Client: Which surface of the target does the binder cover?

Consultant: Mainly the N-terminal helix of a metal binding domain-containing protein from Bradyrhizobium, a surface of small alanines bordered by polar and charged side chains. The structures, and every verdict on whether binding rises, falls or holds, are computed rather than measured.

Client: The target sequence, possibly one domain of the protein, is: MHPAAVQALFEEETKHLGPALCARRGWTMHRIDFPIINCSFNGCGRTPLRLTLTCDNWNELPPSIRLETPSGEPLRVLPPNPTGVFHAGPHHVTNLPFVCMRGSREYHTHPSHVTDYWDGCRGSSSYTIGGIMTQIWNAWLKGAG

The starting 88-residue minibinder is: SEENRQLEIAAYGDLFSLQRELKKKVRRREMTAEEAYRKVRENYRRWKKRLKKSALSRREIDEVLAMNRRLARQFRARIRAIVRKLAQ

Computed backbone of the complex, before any changes:
């Protein structure tokens, strides 16, 4: 997709990630600056989960997603994970734990999932930038305990 | 140039914003599919005029307009899918 269209789509899909939604969901939006989103999920008496999404060829590619400590360092110890979305890995490219679900670049490039094509997901409401973030958030909430 | 890049971003962004609102209205039965198609065509004509008066080269203008036509075809397919689902 043309680079200007990539940026325009990112901006369209992130403009609804504003203060009201973040307050309602317990999200801290540290940064939205094309192609980067850096956001923490808070609440439930739990250590916050922080993410960086890199949407550098959105939506031809899903975002690359890095799990982080509350201070923004790479996460090496996973929270409780009943859904399996937070995978210890390590991922063969990053050597880190990763987000193992459709809509994550790390999922679709993993040898076990290379035939589960991103093209089958993209363009639906569940696989907008906000949709992907919501799915990760719901997986994190299910680990509350 | 930066000004040219920002104009291209604005042209695409305006279309994405319009299409999102039109899909929402069709899904809510607040607008017909034909009315939604008309609004996308009107937006295309408006941007064509604006881009032709800009500092963009003819090649750059043609690329933006060709991409907008491709996005409009995708939009019509999505609207048809929404209408089919509403009929169920």
């Amino acid at each position: 997709m043309h680079p200007a269209a990539v940026q325009a789509l990112f901006e369209e899909e992130t403009k609804h990630l504003g203060p009201a939604l973040c307050a309602r969901r317990g999200w801290t939006m540290h940064r939205i600056d094309f192609p980067i989103i850096n956001c923490s999920f808070n609440g439930c008496g739990r250590t916050p989960l922080r993410l960086t999404l890199t949407c550098d060829n959105w939506n031809e590619l899903p975002p690359s997603i890095r799990l982080e400590t509350p201070s923004g360092e790479p996460l090496r110890v996973l929270p409780p994970n009943p859904t399996g979305v937070f995978h210890a890995g390590p991922h063969h490219v990053t050597n880190l734990p990763f987000v193992c679900m459709r809509g994550s670049r790390e999922y679709h490039t993993h040898p076990s999932h290379v035939t589960d094509y991103w093209d089958g997901c993209r363009g639906s409401s569940s696989y907008t930038i906000g949709g992907i973030m919501t799915q990760i958030w719901n997986a994190w909430l299910k680990g509350a305990g | 140039s930066e000004e040219n890049r920002q104009l291209e971003i604005a042209a695409y962004g305006d279309l994405f914003s319009l299409q999102r609102e039109l899909k929402k209205k069709v899904r809510r039965r607040e607008m017909t599919a034909e009315e939604a198609y008309r609004k996308v065509r009107e937006n295309y004509r408006r941007w064509k005029k604006r881009l032709k008066k800009s500092a963009l080269s003819r090649r750059e203008i043609d690329e933006v307009l060709a991409m907008n036509r491709r996005l409009a075809r995708q939009f019509r397919a999505r609207i048809r899918a929404i209408v089919r689902k509403l009929a169920q």

Each step makes swaps in the template, meaning the best binder so far. Does changing arginine 5 to tyrosine and isoleucine 9 to lysine cost us any binding?

Consultant: No, predicted binding gains greatly, and this becomes the template. Both positions lie in binder helix 1. Tyr5 keeps the hydrogen bond to target Gln7 and adds packing against Ala4. Lys9 gives up isoleucine's contact with target Ala4, still lies along Gln7 and Ala8, and forms a salt bridge with Glu11. Either swap could account for the gain.

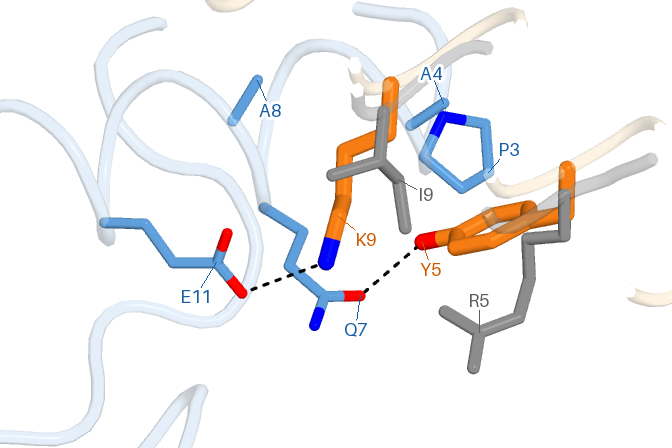
Arginine 5 to tyrosine and isoleucine 9 to lysine, with old side chains gray, new ones orange, and target Pro3, Ala4, Gln7, Ala8 and Glu11 blue. In every panel, a dashed line is a polar contact in that particular model; the discussion ignores those that don't recur across predictions.

Client: Where does phenylalanine 16 to valine land relative to the template?

Consultant: Far below it in predicted binding, so Phe16 stays. From helix 1, the ring covers target Ala5, Ala8, Leu9 and Glu12. Valine reaches only the last two, which suggests it is too small for this patch.

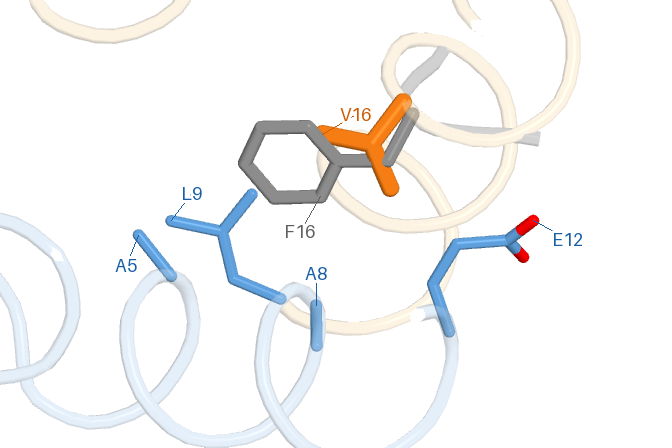
Phenylalanine 16 to valine, beside target Ala5, Ala8, Leu9 and Glu12.

Client: Assess whether tyrosine 5 to tryptophan with lysine 9 to leucine damages binding.

Consultant: It does; modelled binding suffers badly, and neither is kept. Trp5 rests on target Pro3 and Ala4 without the hydrogen bond to Gln7, while Leu9 loses target Glu11. Nonpolar packing apparently cannot replace those polar links, though the two effects are not separated.

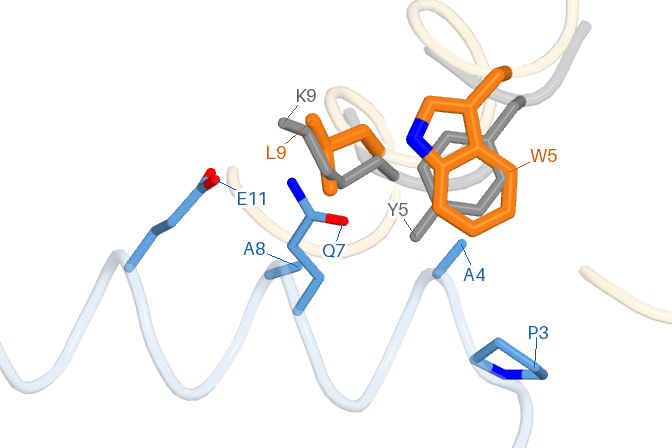
Tyrosine 5 to tryptophan and lysine 9 to leucine, beside target Pro3, Ala4, Gln7, Ala8 and Glu11.

Client: Is glutamate 8 to threonine with tyrosine 12 to tryptophan likely to hurt the interaction?

Consultant: No, it is expected to stay about the same, so the template stands. In helix 1, binder position 8 only grazes the target either way, and Trp12 covers target His2, Ala4 and Ala5 as tyrosine does. Binder Lys9 loses its packing against target Glu11, with no evident net cost.

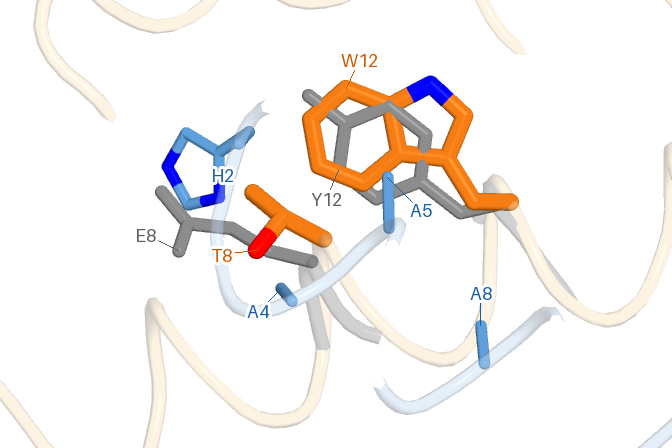
Glutamate 8 to threonine and tyrosine 12 to tryptophan, near target His2, Ala4, Ala5 and Ala8.

Client: My colleague thinks lysine 9 to asparagine with serine 17 to lysine weakens binding. Is that true?

Consultant: Yes, predicted binding is far poorer, and both are dropped. The shorter, neutral Asn9 touches only target Ala8, losing Gln7 and the Glu11 salt bridge. Binder position 17, also in helix 1, hardly meets the target before or after, so the loss of lysine is the likelier cause.

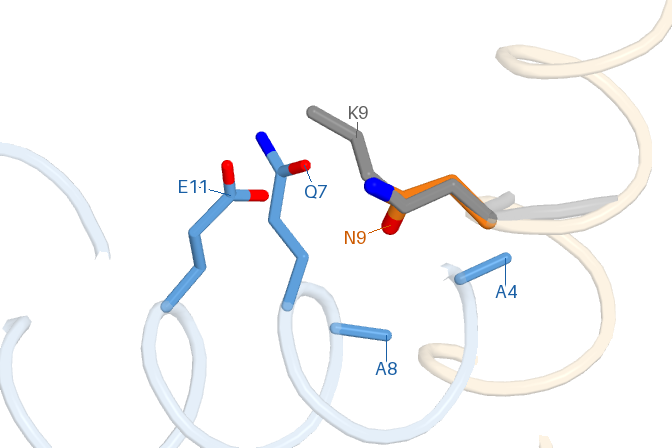
Lysine 9 to asparagine, beside target Ala4, Gln7, Ala8 and Glu11.

Client: Does serine 17 to alanine cost us anything?

Consultant: No cost; computed binding holds, and the template is unchanged. Serine skims target Glu12 and Lys15, and alanine skims only Glu12, so the hydroxyl seems to contribute little.

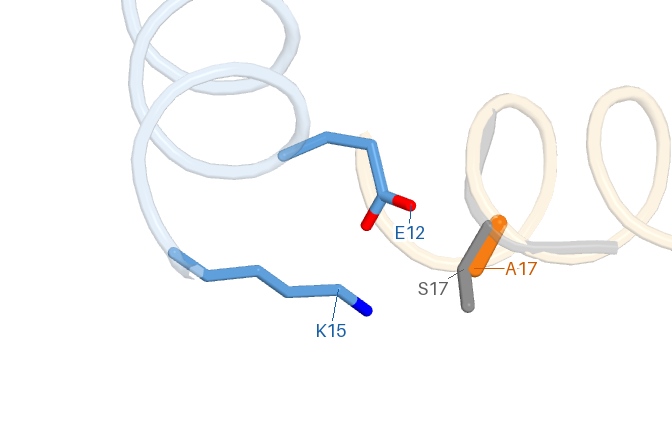
Serine 17 to alanine, near target Glu12 and Lys15.

Client: Where does lysine 9 to glutamate with arginine 20 to glutamine land?

Consultant: Far below the template in the predictions, so neither carries forward. In the template, Lys9 and Arg20 of helix 1 pair with target Glu11 and Glu12. The variant cannot be placed reliably, so its contacts are unknown. Removing two positive charges and adding a negative one plausibly suits this acidic stretch poorly.

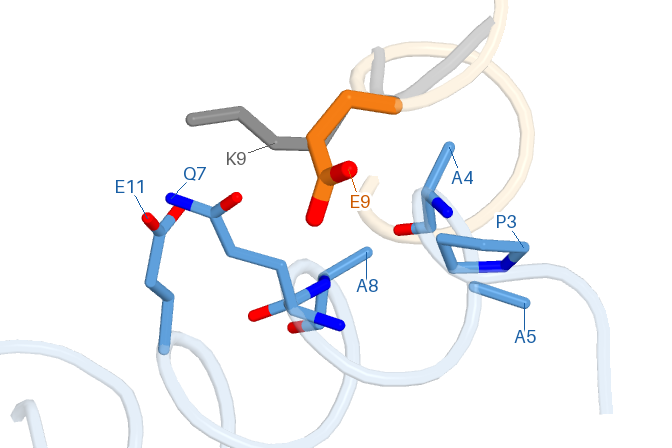
Lysine 9 to glutamate, overlaid on the template's pose beside target Pro3, Ala4, Ala5, Gln7, Ala8 and Glu11.

Client: Assess whether the next step, glutamate 63 to threonine, damages binding.

Consultant: It doesn't; predicted binding is stable, and the template stays. Either side chain, in binder helix 3, only brushes target His2, so there seems little to lose.

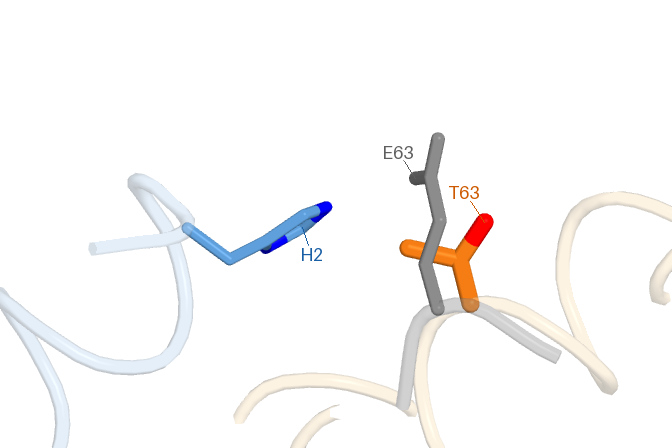
Glutamate 63 to threonine, near target His2.

Client: Is arginine 78 to methionine likely to hurt?

Consultant: No, the modelled interaction stays about the same. Arg78 in helix 3 rests against target Gly123, whereas methionine finds no lasting contact. That contact looks dispensable, but with nothing gained, Arg78 remains.

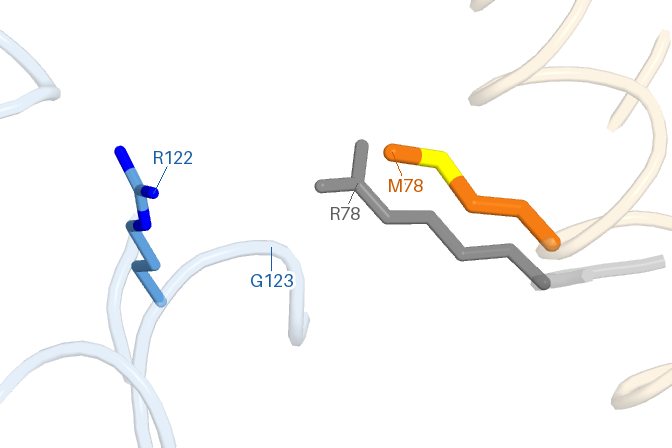
Arginine 78 to methionine, near target Arg122 and Gly123.

Client: Does lysine 9 to glutamine with phenylalanine 16 to asparagine weaken binding, as my colleague suspects?

Consultant: Yes, predicted binding falls sharply, and both are dropped. No dependable bound arrangement emerges. The swaps remove the charge facing target Glu11 and the ring covering Ala5, Ala8, Leu9 and Glu12, and either loss might be enough.

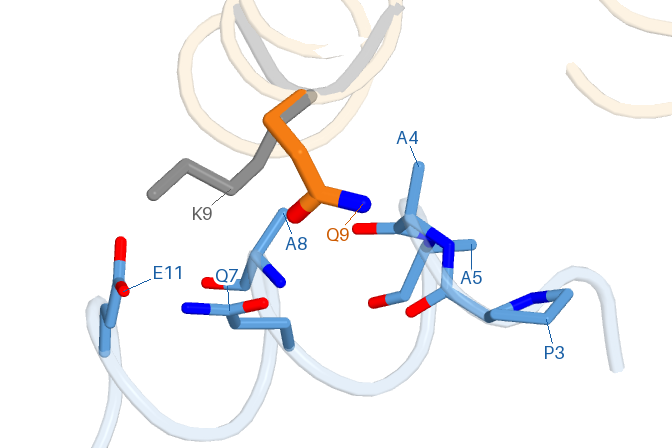
Lysine 9 to glutamine, overlaid on the template's pose beside target Pro3, Ala4, Ala5, Gln7, Ala8 and Glu11.

Client: Does serine 17 to arginine cost any binding?

Consultant: No, it is predicted to hold, leaving the template as it is. Arginine lies against target Glu12, which serine only skims, but brings its charge near target Lys15. Binder Arg70 also comes close to target Arg122. Added packing and repulsion may offset each other.

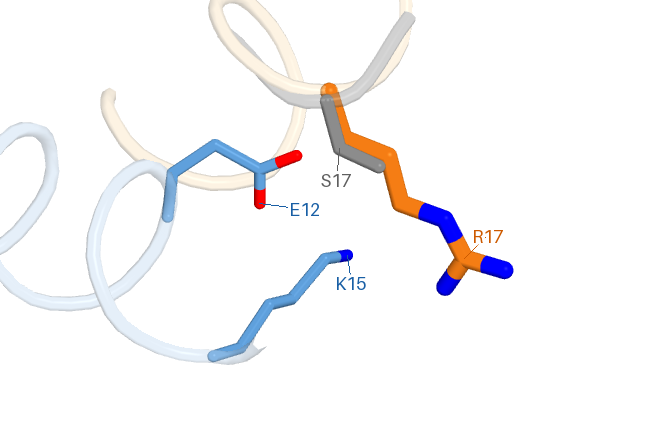
Serine 17 to arginine, beside target Glu12 and Lys15.

Client: Where does arginine 20 to serine land?

Consultant: On par in computed binding, so the template stands. The salt bridge to target Glu12 shrinks to a glancing touch, apparently at little cost. That points toward the position 9 swap as the main problem in the earlier step that changed both 9 and 20.

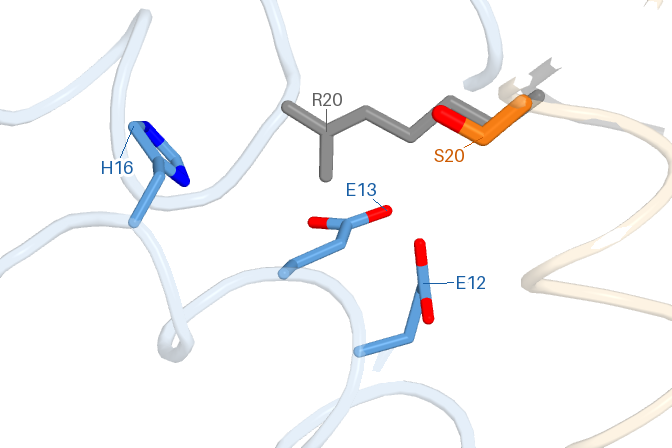
Arginine 20 to serine, near target Glu12, Glu13 and His16.

Client: Assess whether tyrosine 12 to arginine with phenylalanine 16 to glutamine damages binding.

Consultant: It does; predicted binding suffers heavily, and neither is kept. The template's two rings cover target His2, Ala4, Ala5, Ala8, Leu9 and Glu12, while the variant has no trustworthy placement. Flexible polar side chains probably match this largely nonpolar strip poorly, though each swap's share is unknown.

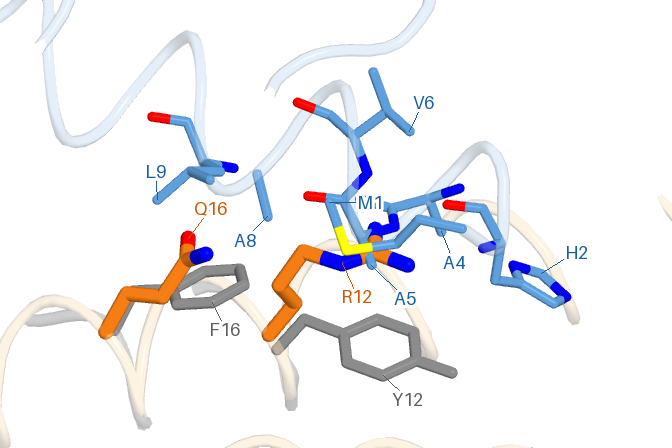
Tyrosine 12 to arginine and phenylalanine 16 to glutamine, overlaid on the template's pose beside target Met1, His2, Ala4, Ala5, Val6, Ala8 and Leu9.

Client: Is tyrosine 12 to phenylalanine likely to hurt the interaction?

Consultant: No, it is predicted to help, and Phe12 enters the template. The ring still covers target His2, Ala4 and Ala5, and binder Glu8, Val64 and Met67 now settle against that histidine too. Removing the hydroxyl may let helices 1 and 3 fit more closely around it.

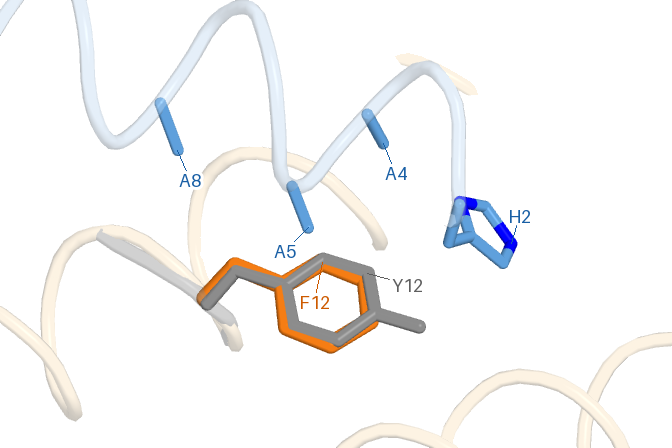
Tyrosine 12 to phenylalanine, beside target His2, Ala4, Ala5 and Ala8.

Client: My colleague expects poorer binding from serine 17 to arginine with arginine 70 to tyrosine. Do you agree?

Consultant: No, modelled binding is comparable, and neither is adopted. Arg17 again leans on target Glu12. In helix 3, Tyr70 trades a salt bridge with target Glu60 for packing against it and hydrogen bonds to Glu60 and Arg122, possibly an even exchange.

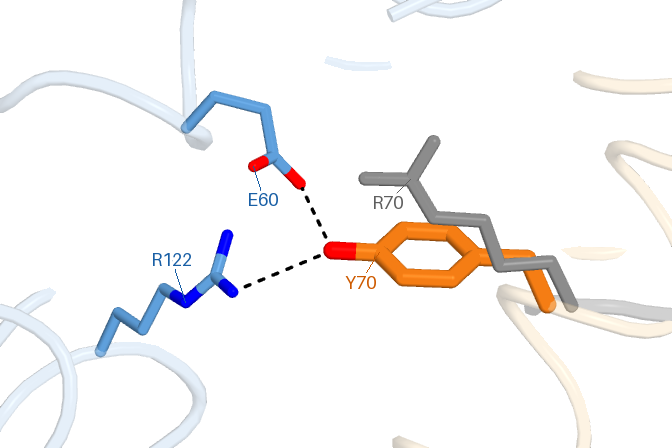
Arginine 70 to tyrosine, beside target Glu60 and Arg122.

Client: Does valine 83 to alanine cost us anything?

Consultant: No cost; predicted binding holds, and the template keeps valine. Neither side chain at this helix 3 position makes a persistent target contact, which probably explains it.

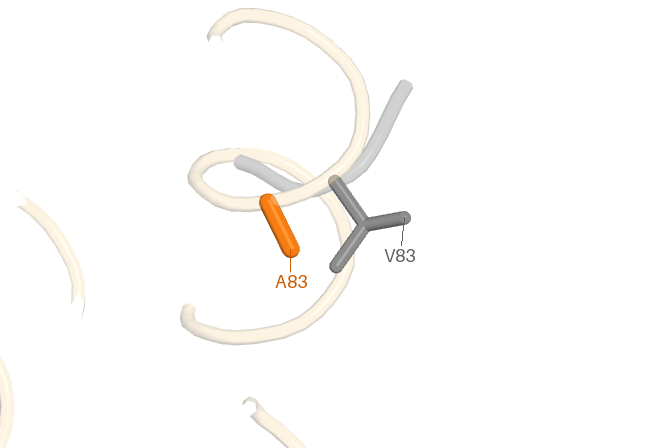
Valine 83 to alanine, with no target residue close enough to draw.

Client: Where does lysine 9 to tyrosine land?

Consultant: Far below the template in predicted binding, so Lys9 stays. Tyrosine still lies against target Gln7, Ala8 and Glu11 but cannot form the salt bridge. A new hydrogen bond from binder Arg78 to the backbone of target Gly123 does not make up for it. This single swap is the clearest suggestion that position 9 needs its charge.

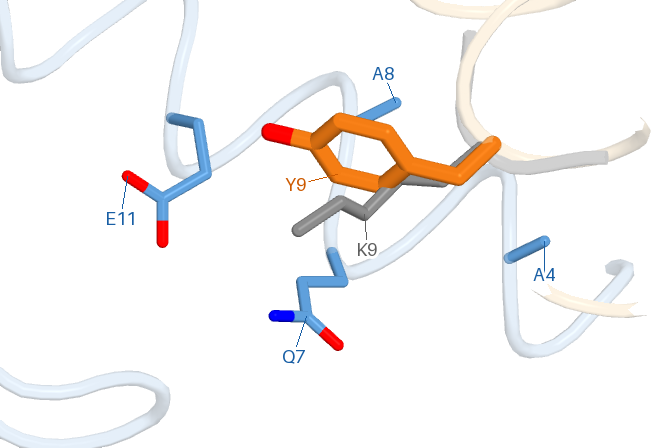
Lysine 9 to tyrosine, beside target Ala4, Gln7, Ala8 and Glu11.

Client: Which variant ranks highest overall?

Consultant: The one carrying Tyr5, Lys9 and Phe12. Its predicted binding is far better than the start's, and its interface is modelled with confidence. Its sequence is: SEENYQLEKAAFGDLFSLQRELKKKVRRREMTAEEAYRKVRENYRRWKKRLKKSALSRREIDEVLAMNRRLARQFRARIRAIVRKLAQ

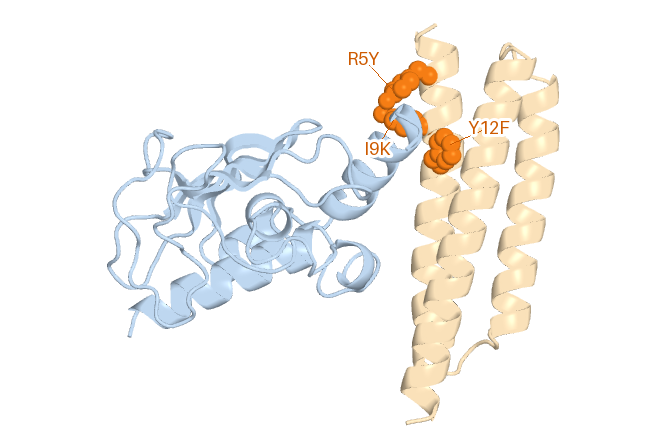
The whole final complex, with the target pale blue, the binder pale orange and side chains that differ from the start as orange spheres.

Client: What does this target want from a binder?

Consultant: The predictions favor an interface carried by binder helix 1. They favor a long, positive lysine at 9 to pair with target Glu11, and phenylalanine at 16 over target Ala5, Ala8, Leu9 and Glu12. At binder position 12 they favor an aromatic ring beside target His2, with phenylalanine ahead of tyrosine. Binder Tyr5 offers both packing and a hydrogen bond, though its own contribution is never isolated.

Binder positions 8, 17, 20, 63, 70, 78 and 83 each tolerate some change in the models, even where a salt bridge disappears. The predictions argue against a neutral or acidic residue at 9 and a small or polar one at 16.